A tryptophan on a strand, with a leucine and a tyrosine for company: that is the landmark of the site we are looking at. Beside this hydrophobic patch run helices that offer leucines, threonines and a lysine. Our target is a SnoaL-like domain-containing protein from Bradyrhizobium, and our binder is an antibody Fv.

Here is the target: MTAQAMNRASAEPFVAAWCASWRKVDIDAVVGHFADDAQMRSPLALTLTGSPTVTGAENIRAYWRKAYGHIESADLKILSWSFDDTIARLTVWWQLGDTRASEFMDFDDAGRVVRSEAFYGK

And here is the starting design: VH: QVQLVQSGAEVKKPGSSVKVSCKASGGNLDYYPIHWVRQAPGQGLEYLGYIILLFKFINYNEKFKGRVTITADKSTSTAYMELSSLRSEDTAVYYCARFENPRPRVETLYWGQGTMVTVSS VL: DVVMTQSPLSLPVTLGQPASISCRSSQSLEENSGFSQFYWFQQRPGQSPRRLIYKTSYRDSGVPDRFSGSGSGTDFTLKISRVEAEDVGVYYCMQDSDVPDTFGQGTKLEIK

This is the structural model for those sequences.
């Protein structure tokens, strides 16, 4: 088994893969990073599903297909990222078009995302 | 409270285009889809598509793809629906609307007042 | 596309009596953690539609408790326990669980 805990060195290729997957709107690739019981929180999820928290990888997949499934590509740019080894948390600042956002992700010991939260504030 | 205010009625000839505006005010509008729906005289509701202003995500009913164009100006919170190659069958009241209200005790949902588009020779 | 079929299409009712409107979808609208949305809209004569029921059974703000929604899967129902004069209009079901959103044909409620 090659599953490994996240650290700053492995966070860099993770961010690159995450960005590449979202630029292609490859929802299955993005969900593939998530634990089966992961939680994702988003203001857009509140609007589209009635709850700001989406629990479970399959529910997250369904939400992302509803929100993004008809988009073939996205001009997503990584502005900055940071990783805290102590708590295994990644924070990413990204931009899509003229809208800037931030997102954090928490990882389990196998390097899977167990929690994420997106912020679309101005 | 959220209000959706639409542009005025239009009379068009077959083969031309119409562009209807929908200005949203009140509340946080970036996260809510703005839907477009039409209703021909004496008929039911027919779905056209939506836009989410946050990222300008657009979805069309495939029946109208190629003739309908939905756009937005995020700075003015205004969505637009343009229907091209008009036919007499496109005579209808065109509505913009929000269907989703996860916080109904905090916000009141509105449909726009409707825009009558008449297509006649 | 998901086809929504309403029954009846015309519903004359005596004031004070109950009314019931059915809506059947061509495929299951079973929810995944709140993603499936099923709505009832009311359109009074000469007005824009308004949302009446969301998530199958939740009344919107300002909707009287004589209105209730129920159902799951492919079968959904709107009930009015005691019809009043202001209830005259056309009622539409709508699904938002699969793209494109689709409406039922409408049920015209009239007072006899």
């Amino acid at each position: 088994m090659t599953a490994q805990a996240m650290n700053r060195a492995s966070a860099e290729p993770f961010v690159a893969a995450w960005c590449a997957s979202w630029r292609k709107v490859d929802i299955d690739a993005v969900v593939g990073h998530f634990a089966d019981d992961a939680q994702m929180r988003s203001p857009l999820a509140l609007t589209l599903t009635g709850s700001p928290t989406v629990t479970g990888a399959e529910n997250i997949r369904a939400y992302w297909r509803k929100a993004y499934g008809h988009i073939e590509s996205a001009d997503l740019k990584i502005l900055s990222w940071s990783f805290d080894d102590t708590i295994a948390r990644l924070t990413v600042w990204w931009q899509l078009g003229d809208t800037r956002a931030s997102e954090f992700m928490d990882f389990d010991d196998a390097g899977r995302v167990v929690r994420s939260e997106a912020f679309y504030g101005k | 409270q959220v209000q959706l205010v639409q542009s005025g009625a239009e009379v068009k000839k077959p083969g031309s285009s119409v562009k209807v505006s929908c200005k949203a005010s009140g509340g946080n509008l970036d996260y809510y889809p703005i839907h477009w729906v039409r209703q021909a005289p004496g008929q039911g509701l027919e779905y056209l598509g939506y836009i989410i202003l946050l990222f300008k995500f657009i979805n069309y009913n495939e029946k109208f793809k190629g003739r309908v164009t939905i756009t937005a100006d995020k700075s003015t919170s205004t969505a637009y629906m343009e229907l091209s190659s008009l036919r007499s069958e496109d005579t209808a009241v065109y509505y913009c609307a929000r269907f989703e209200n996860p916080r109904p005790r905090v916000e009141t949902l509105y449909w726009g007042q409707g825009t009558m588009v008449t297509v006649s020779s | 596309d998901v086809v929504m079929t309403q029954s009846p299409l015309s519903l004359p009712v005596t004031l004070g009596q109950p009314a019931s409107i059915s809506c059947r979808s061509s495929q299951s609208l079973e929810e995944n953690s709140g993603f499936s949305q099923f709505y009832w809209f009311q359109q009074r004569p000469g007005q824009s539609p308004r949302r009446l029921i969301y998530k199958t059974s939740y009344r919107d703000s300002g909707v009287p408790d004589r209105f209730s929604g129920s159902g799951s899967g492919t079968d959904f129902t709107l009930k009015i326990s005691r019809v009043e004069a202001e209830d005259v209009g056309v009622y539409y079901c709508m699904q938002d669980s699969d793209v494109p959103d689709t409406f039922g044909q409408g049920t015209k409620l009239e007072i006899k």

Numbering runs sequentially along each chain, rather than by an antibody scheme. Every structure and every effect on binding is a computational prediction, and none is measured.

At the start, heavy-chain F55 in CDR-H2 lies against that tryptophan, target W94. CDR-H1 meets the helical stretch around target T47, and light-chain D96 forms a salt bridge with target K66. Each trial mutates the best design so far, which we call the template.

Trial 1 is heavy-chain F55R, and against the target this variant is predicted to perform far worse than the template. The phenylalanine nestles among target W94, L96, T99 and Y120. With arginine, no reliable pose emerges, so we can only infer that a charged group is a poor substitute for a ring in this greasy patch.

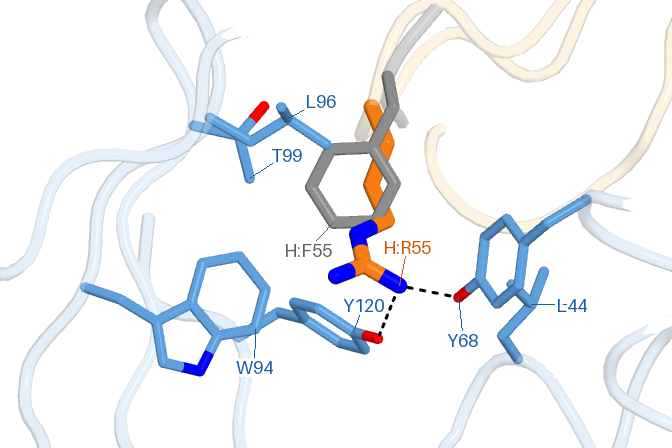
Heavy-chain F55R, with the old side chain gray, the new one orange, and target residues, including W94, L96 and Y120, blue. Each close-up shows one of several predicted models, with close polar atoms joined by dashes; the discussion ignores those that don't recur across predictions.

Trial 2 is heavy-chain F55R + light-chain S33A, and under this pair, predicted binding is worse. This time the arginine settles into the phenylalanine's patch and hydrogen-bonds to target Y68 and Y120. In CDR-L1, the serine only grazes target N59, whereas alanine rests against target A62 and Y63. The alanine may soften the arginine's penalty, but we keep neither mutation.

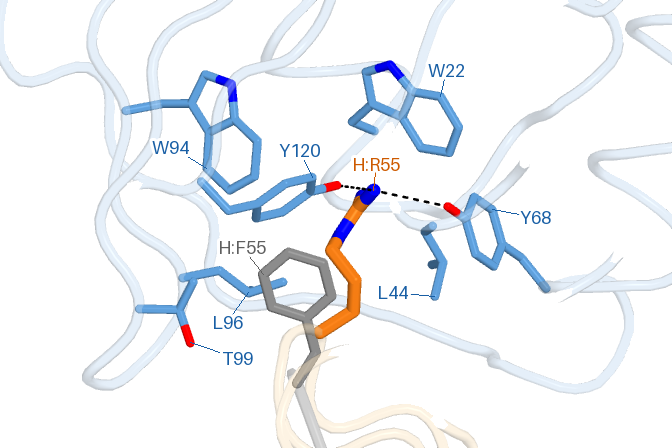
Heavy-chain F55R among target Y68, W94, L96 and Y120.

In trial 3, the heavy-chain Y31F variant's engagement with the target likely remains steady. This CDR-H1 tyrosine touches target P43 and Y120, and its backbone hydrogen-bonds to target T47. Phenylalanine preserves all that and adds target L44. The hydroxyl seems dispensable, and the template stays.

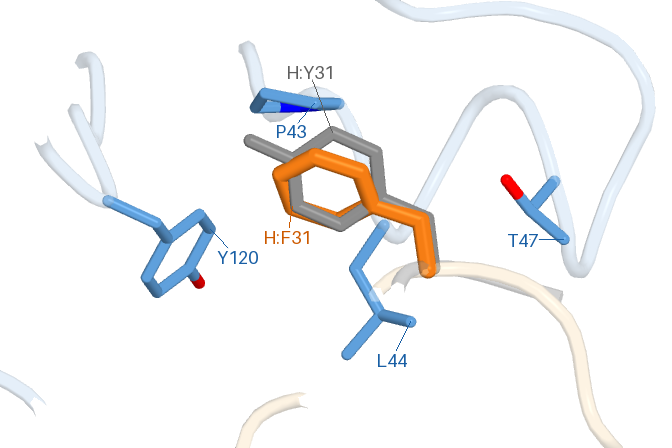
Heavy-chain Y31F beside target P43, L44, T47 and Y120.

With heavy-chain D30E + Y31F in place for trial 4, the binder is predicted to match the template. Aspartate hardly reaches target K122, while the longer glutamate makes a salt bridge to it. The phenylalanine packs as before, though the backbone bond to target T47 is gone. A salt bridge to a chain's terminal residue may simply be worth little.

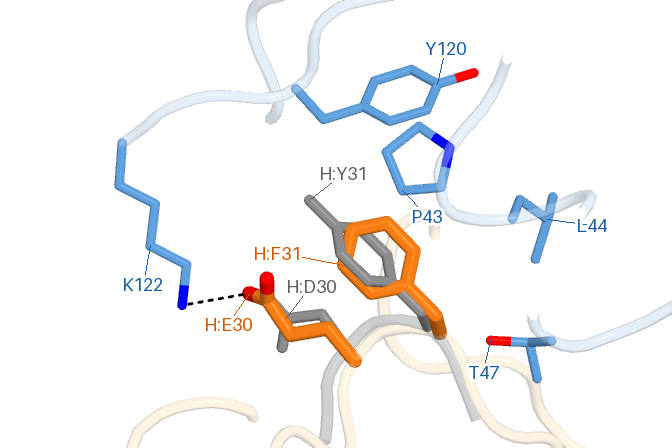
Heavy-chain D30E + Y31F near target P43, T47, Y120 and K122.

Trial 5 makes heavy-chain R103I, and the binder is expected to grip the target more tightly than the template does. The arginine, in CDR-H3, has no stable partner on the target. Isoleucine sits against target L46 and T47, and other residues join in: heavy-chain P33 meets target T47, heavy-chain R98 hydrogen-bonds to that threonine's backbone, and heavy-chain E100 meets target L48. A compact hydrophobic side chain plausibly seats the whole loop on the helix. This becomes our template.

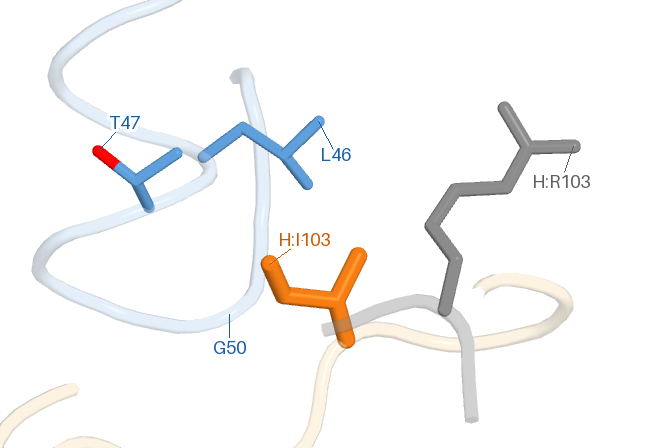
Heavy-chain R103I with target L46, T47 and G50.

Trial 6, heavy-chain P104Y, is predicted to perform far worse than the template. The proline just brushes target G50, and tyrosine reaches target L46. But look at the cost: those new contacts from heavy-chain P33, R98 and E100 all disappear, despite gains in CDR-H2. Proline restricts the backbone, so its job here may be to shape the loop.

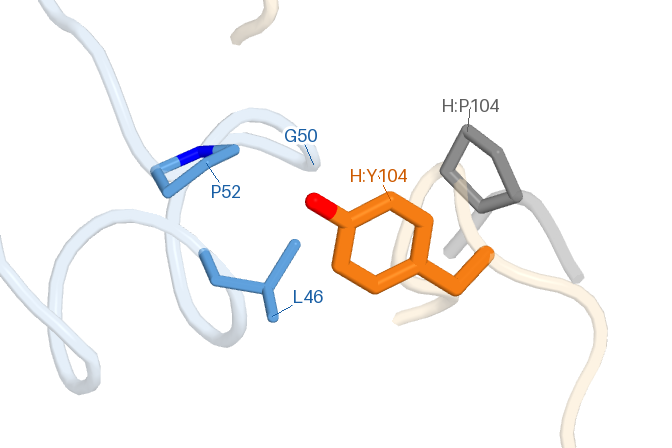
Heavy-chain P104Y near target L46, G50 and P52.

Under heavy-chain Y31L + light-chain S97L, trial 7, computed binding is better. The heavy-chain leucine retains the tyrosine's contacts with target P43, T47 and Y120. In CDR-L3, the serine has no lasting contact, and its replacement only skims target K66. Elsewhere, heavy-chain I52 trades target L48 for L44, the backbone of heavy-chain I58 bonds to target H70 as light-chain V99 leaves it, and light-chain F35 gains target L48. This trial alone cannot divide the credit, and both mutations enter the template.

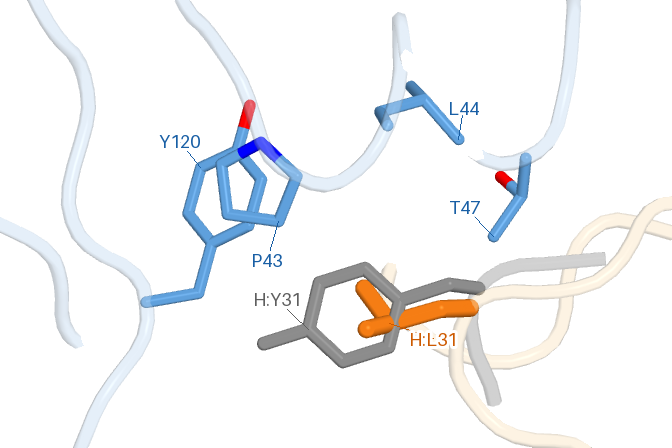
Heavy-chain Y31L beside target P43, L44, T47 and Y120.

Trial 8 is heavy-chain F57I + light-chain E31F, and the modelled engagement likely fades. The CDR-H2 phenylalanine covers target Y68, I71 and L96, while the smaller isoleucine touches target A67 and Y68. In CDR-L1, an unengaged glutamate becomes a ring lying on target T49, V54 and N59. The pose moves, and heavy-chain K74 loses a salt bridge that the template makes with target D98. From this pair alone, either mutation could be responsible.

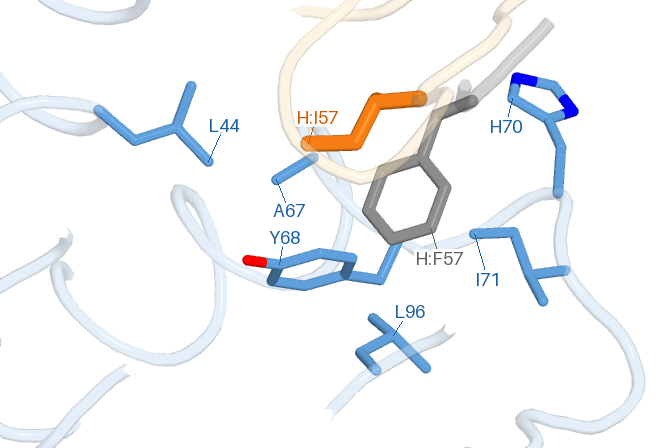
Heavy-chain F57I among target A67, Y68, I71 and L96.

With heavy-chain P102D, trial 9, the binder is predicted to underperform the template by a wide margin. In the template, this CDR-H3 proline makes only glancing contact with target G50, and aspartate finds no steady partner. The binder shifts, losing hydrogen bonds to target T47 and H70 and the salt bridge to target D98. Again, I suspect loop shape matters more than the proline's own contact.

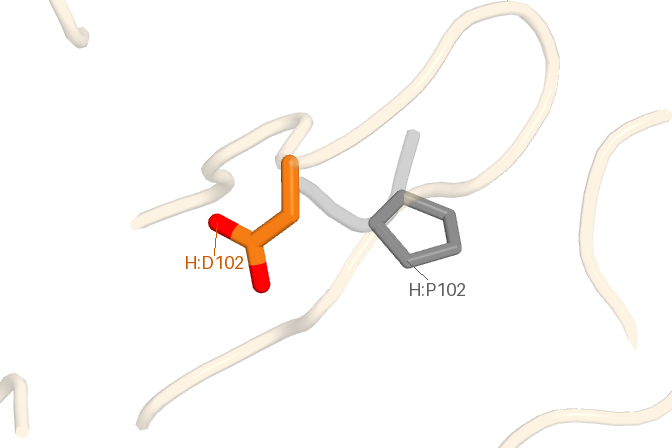
Heavy-chain P102D, with the old binder laid onto the new pose and no target residue close enough to draw.

Once light-chain E31F is made by itself, in trial 10, the binder is expected to grip far more loosely than the template. The ring again reaches target T49, V54 and N59, where glutamate holds nothing. However, heavy-chain N101 loses its packing and hydrogen bond with target T49, and light-chain F35 leaves target L48. The newcomer seems to displace useful neighbors. Since it does such harm alone, we cannot pin trial 8 on heavy-chain F57I.

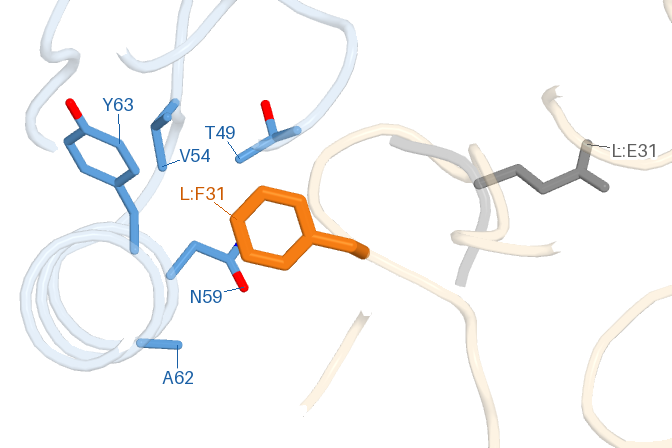
Light-chain E31F near target T49, V54 and N59, with the old binder laid onto the new pose.

Trial 11, heavy-chain I52L + light-chain V99L, is predicted to perform worse than the template. In CDR-H2, leucine touches target L44 just as isoleucine does. In CDR-L3, leucine reaches target H70, which the valine no longer holds. Meanwhile, heavy-chain L54, I58 and K74 lose contacts with target T99, H70 and D98, respectively. Even conservative swaps can apparently unsettle their surroundings, though we cannot say which one does so here.

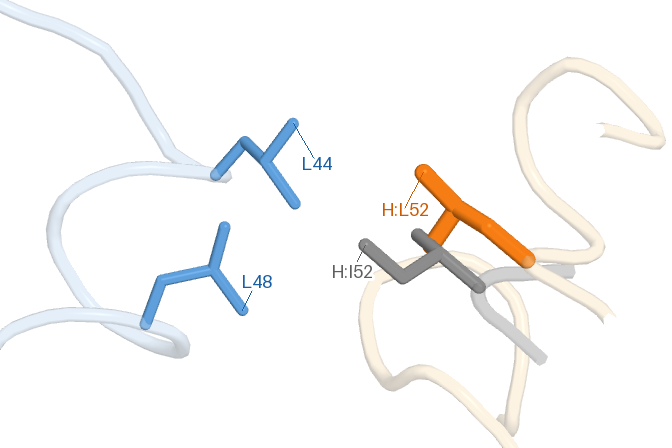
Heavy-chain I52L with target L44 and L48.

Under heavy-chain L31Y, trial 12, predicted binding is essentially unaffected. The restored tyrosine keeps the leucine's contacts, adds packing against target T47 and hydrogen-bonds to the backbone of target Y120, to no evident benefit. That points to light-chain S97L as the likelier source of the gain in trial 7, although its faint contact does not explain why. The template keeps both leucines.

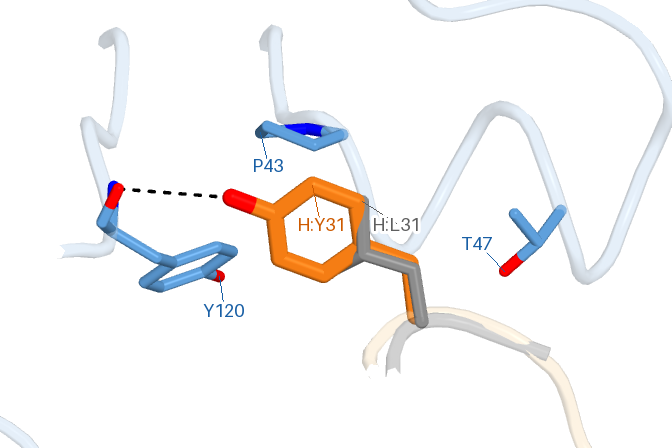
Heavy-chain L31Y beside target P43, T47 and Y120.

Trial 13 is heavy-chain I52W + light-chain F35I, and the modelled engagement likely fades sharply. In the template, the isoleucine rests on target L44, and the CDR-L1 phenylalanine spans target L48, T49, Y63 and K66. The variant cannot be placed with confidence. Tryptophan may be too bulky, the lost ring may leave a gap, or both.

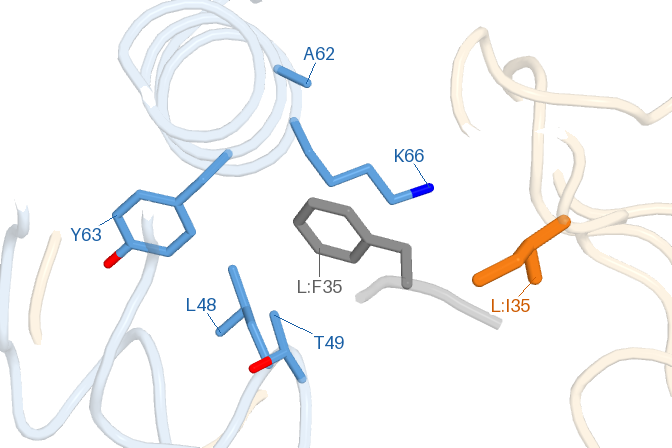
Light-chain F35I near target L48, T49, Y63 and K66, with the variant laid onto the earlier design's pose.

With heavy-chain P102N, trial 14, the binder is computed to fall far short of the template. Asparagine lies against target T49, where proline merely skirts target G50. Yet heavy-chain R98 and N101 lose their bonds to the target backbone, and heavy-chain E100 comes off target L48. A charged and a neutral replacement both fare badly, which supports a structural role for the proline.

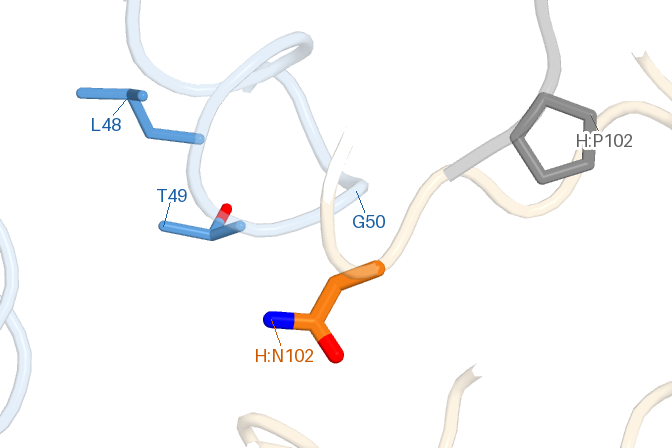
Heavy-chain P102N near target L48, T49 and G50, with the old binder laid onto the new pose.

Once heavy-chain N59H + E100F is made, in trial 15, the expected grip is far looser than the template's. In CDR-H2, histidine touches target H70 as asparagine does. In CDR-H3, glutamate lies on target L48, but phenylalanine meets target G50 instead, and hydrogen bonds to target T47, T49 and H70 vanish. A disturbed CDR-H3 is a plausible reason, though neither mutation is tested alone.

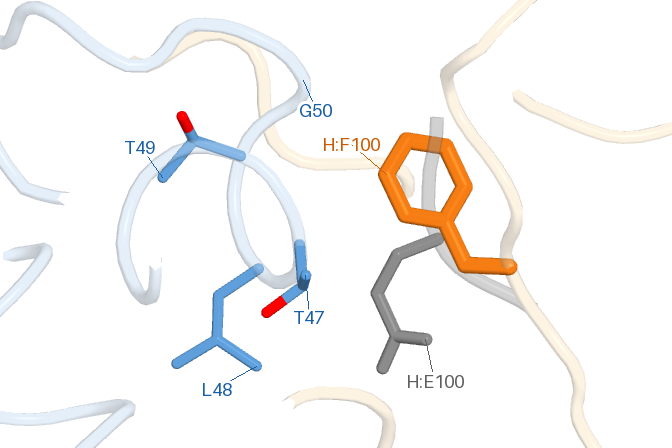
Heavy-chain E100F with target T47, L48, T49 and G50.

So the best design is the one from trial 7, carrying heavy-chain Y31L + R103I and light-chain S97L. It is predicted to bind far better than the start, and its interface is modelled with confidence.

Here is its sequence: VH: QVQLVQSGAEVKKPGSSVKVSCKASGGNLDLYPIHWVRQAPGQGLEYLGYIILLFKFINYNEKFKGRVTITADKSTSTAYMELSSLRSEDTAVYYCARFENPIPRVETLYWGQGTMVTVSS VL: DVVMTQSPLSLPVTLGQPASISCRSSQSLEENSGFSQFYWFQQRPGQSPRRLIYKTSYRDSGVPDRFSGSGSGTDFTLKISRVEAEDVGVYYCMQDLDVPDTFGQGTKLEIK

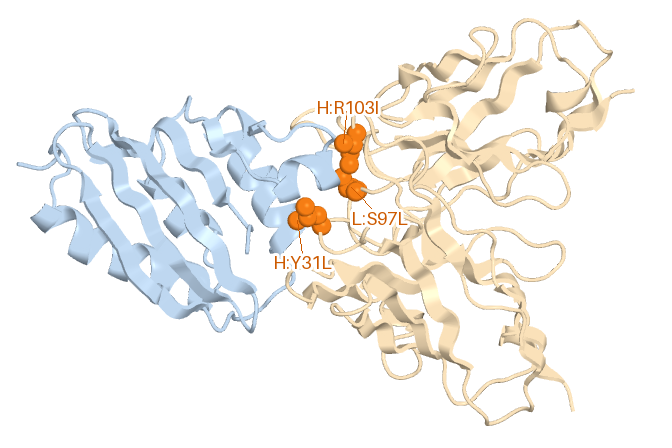
The whole final complex, with the target pale blue, the binder pale orange and the side chains that differ from the start as orange spheres.

What, then, does this target want? The predictions favor an aromatic ring at heavy-chain 55, against target W94, L96 and Y120, and a compact hydrophobic side chain at heavy-chain 103, against target L46 and T47. They favor prolines at heavy-chain 102 and 104, probably to hold CDR-H3 where it can hydrogen-bond to the target backbone. Heavy-chain 31 accepts leucine, tyrosine or phenylalanine, and leucine appears useful at light-chain 97. The favored design also keeps heavy-chain I52, F57 and E100, along with light-chain F35 and the salt bridge from light-chain D96 to target K66, though no trial isolates their worth.

And the predictions steer us away from arginine in the tryptophan patch, from replacing those prolines, and from a bulky ring at light-chain 31. Above all, they disfavor a new contact that costs the binder its hold on target T47 through T49.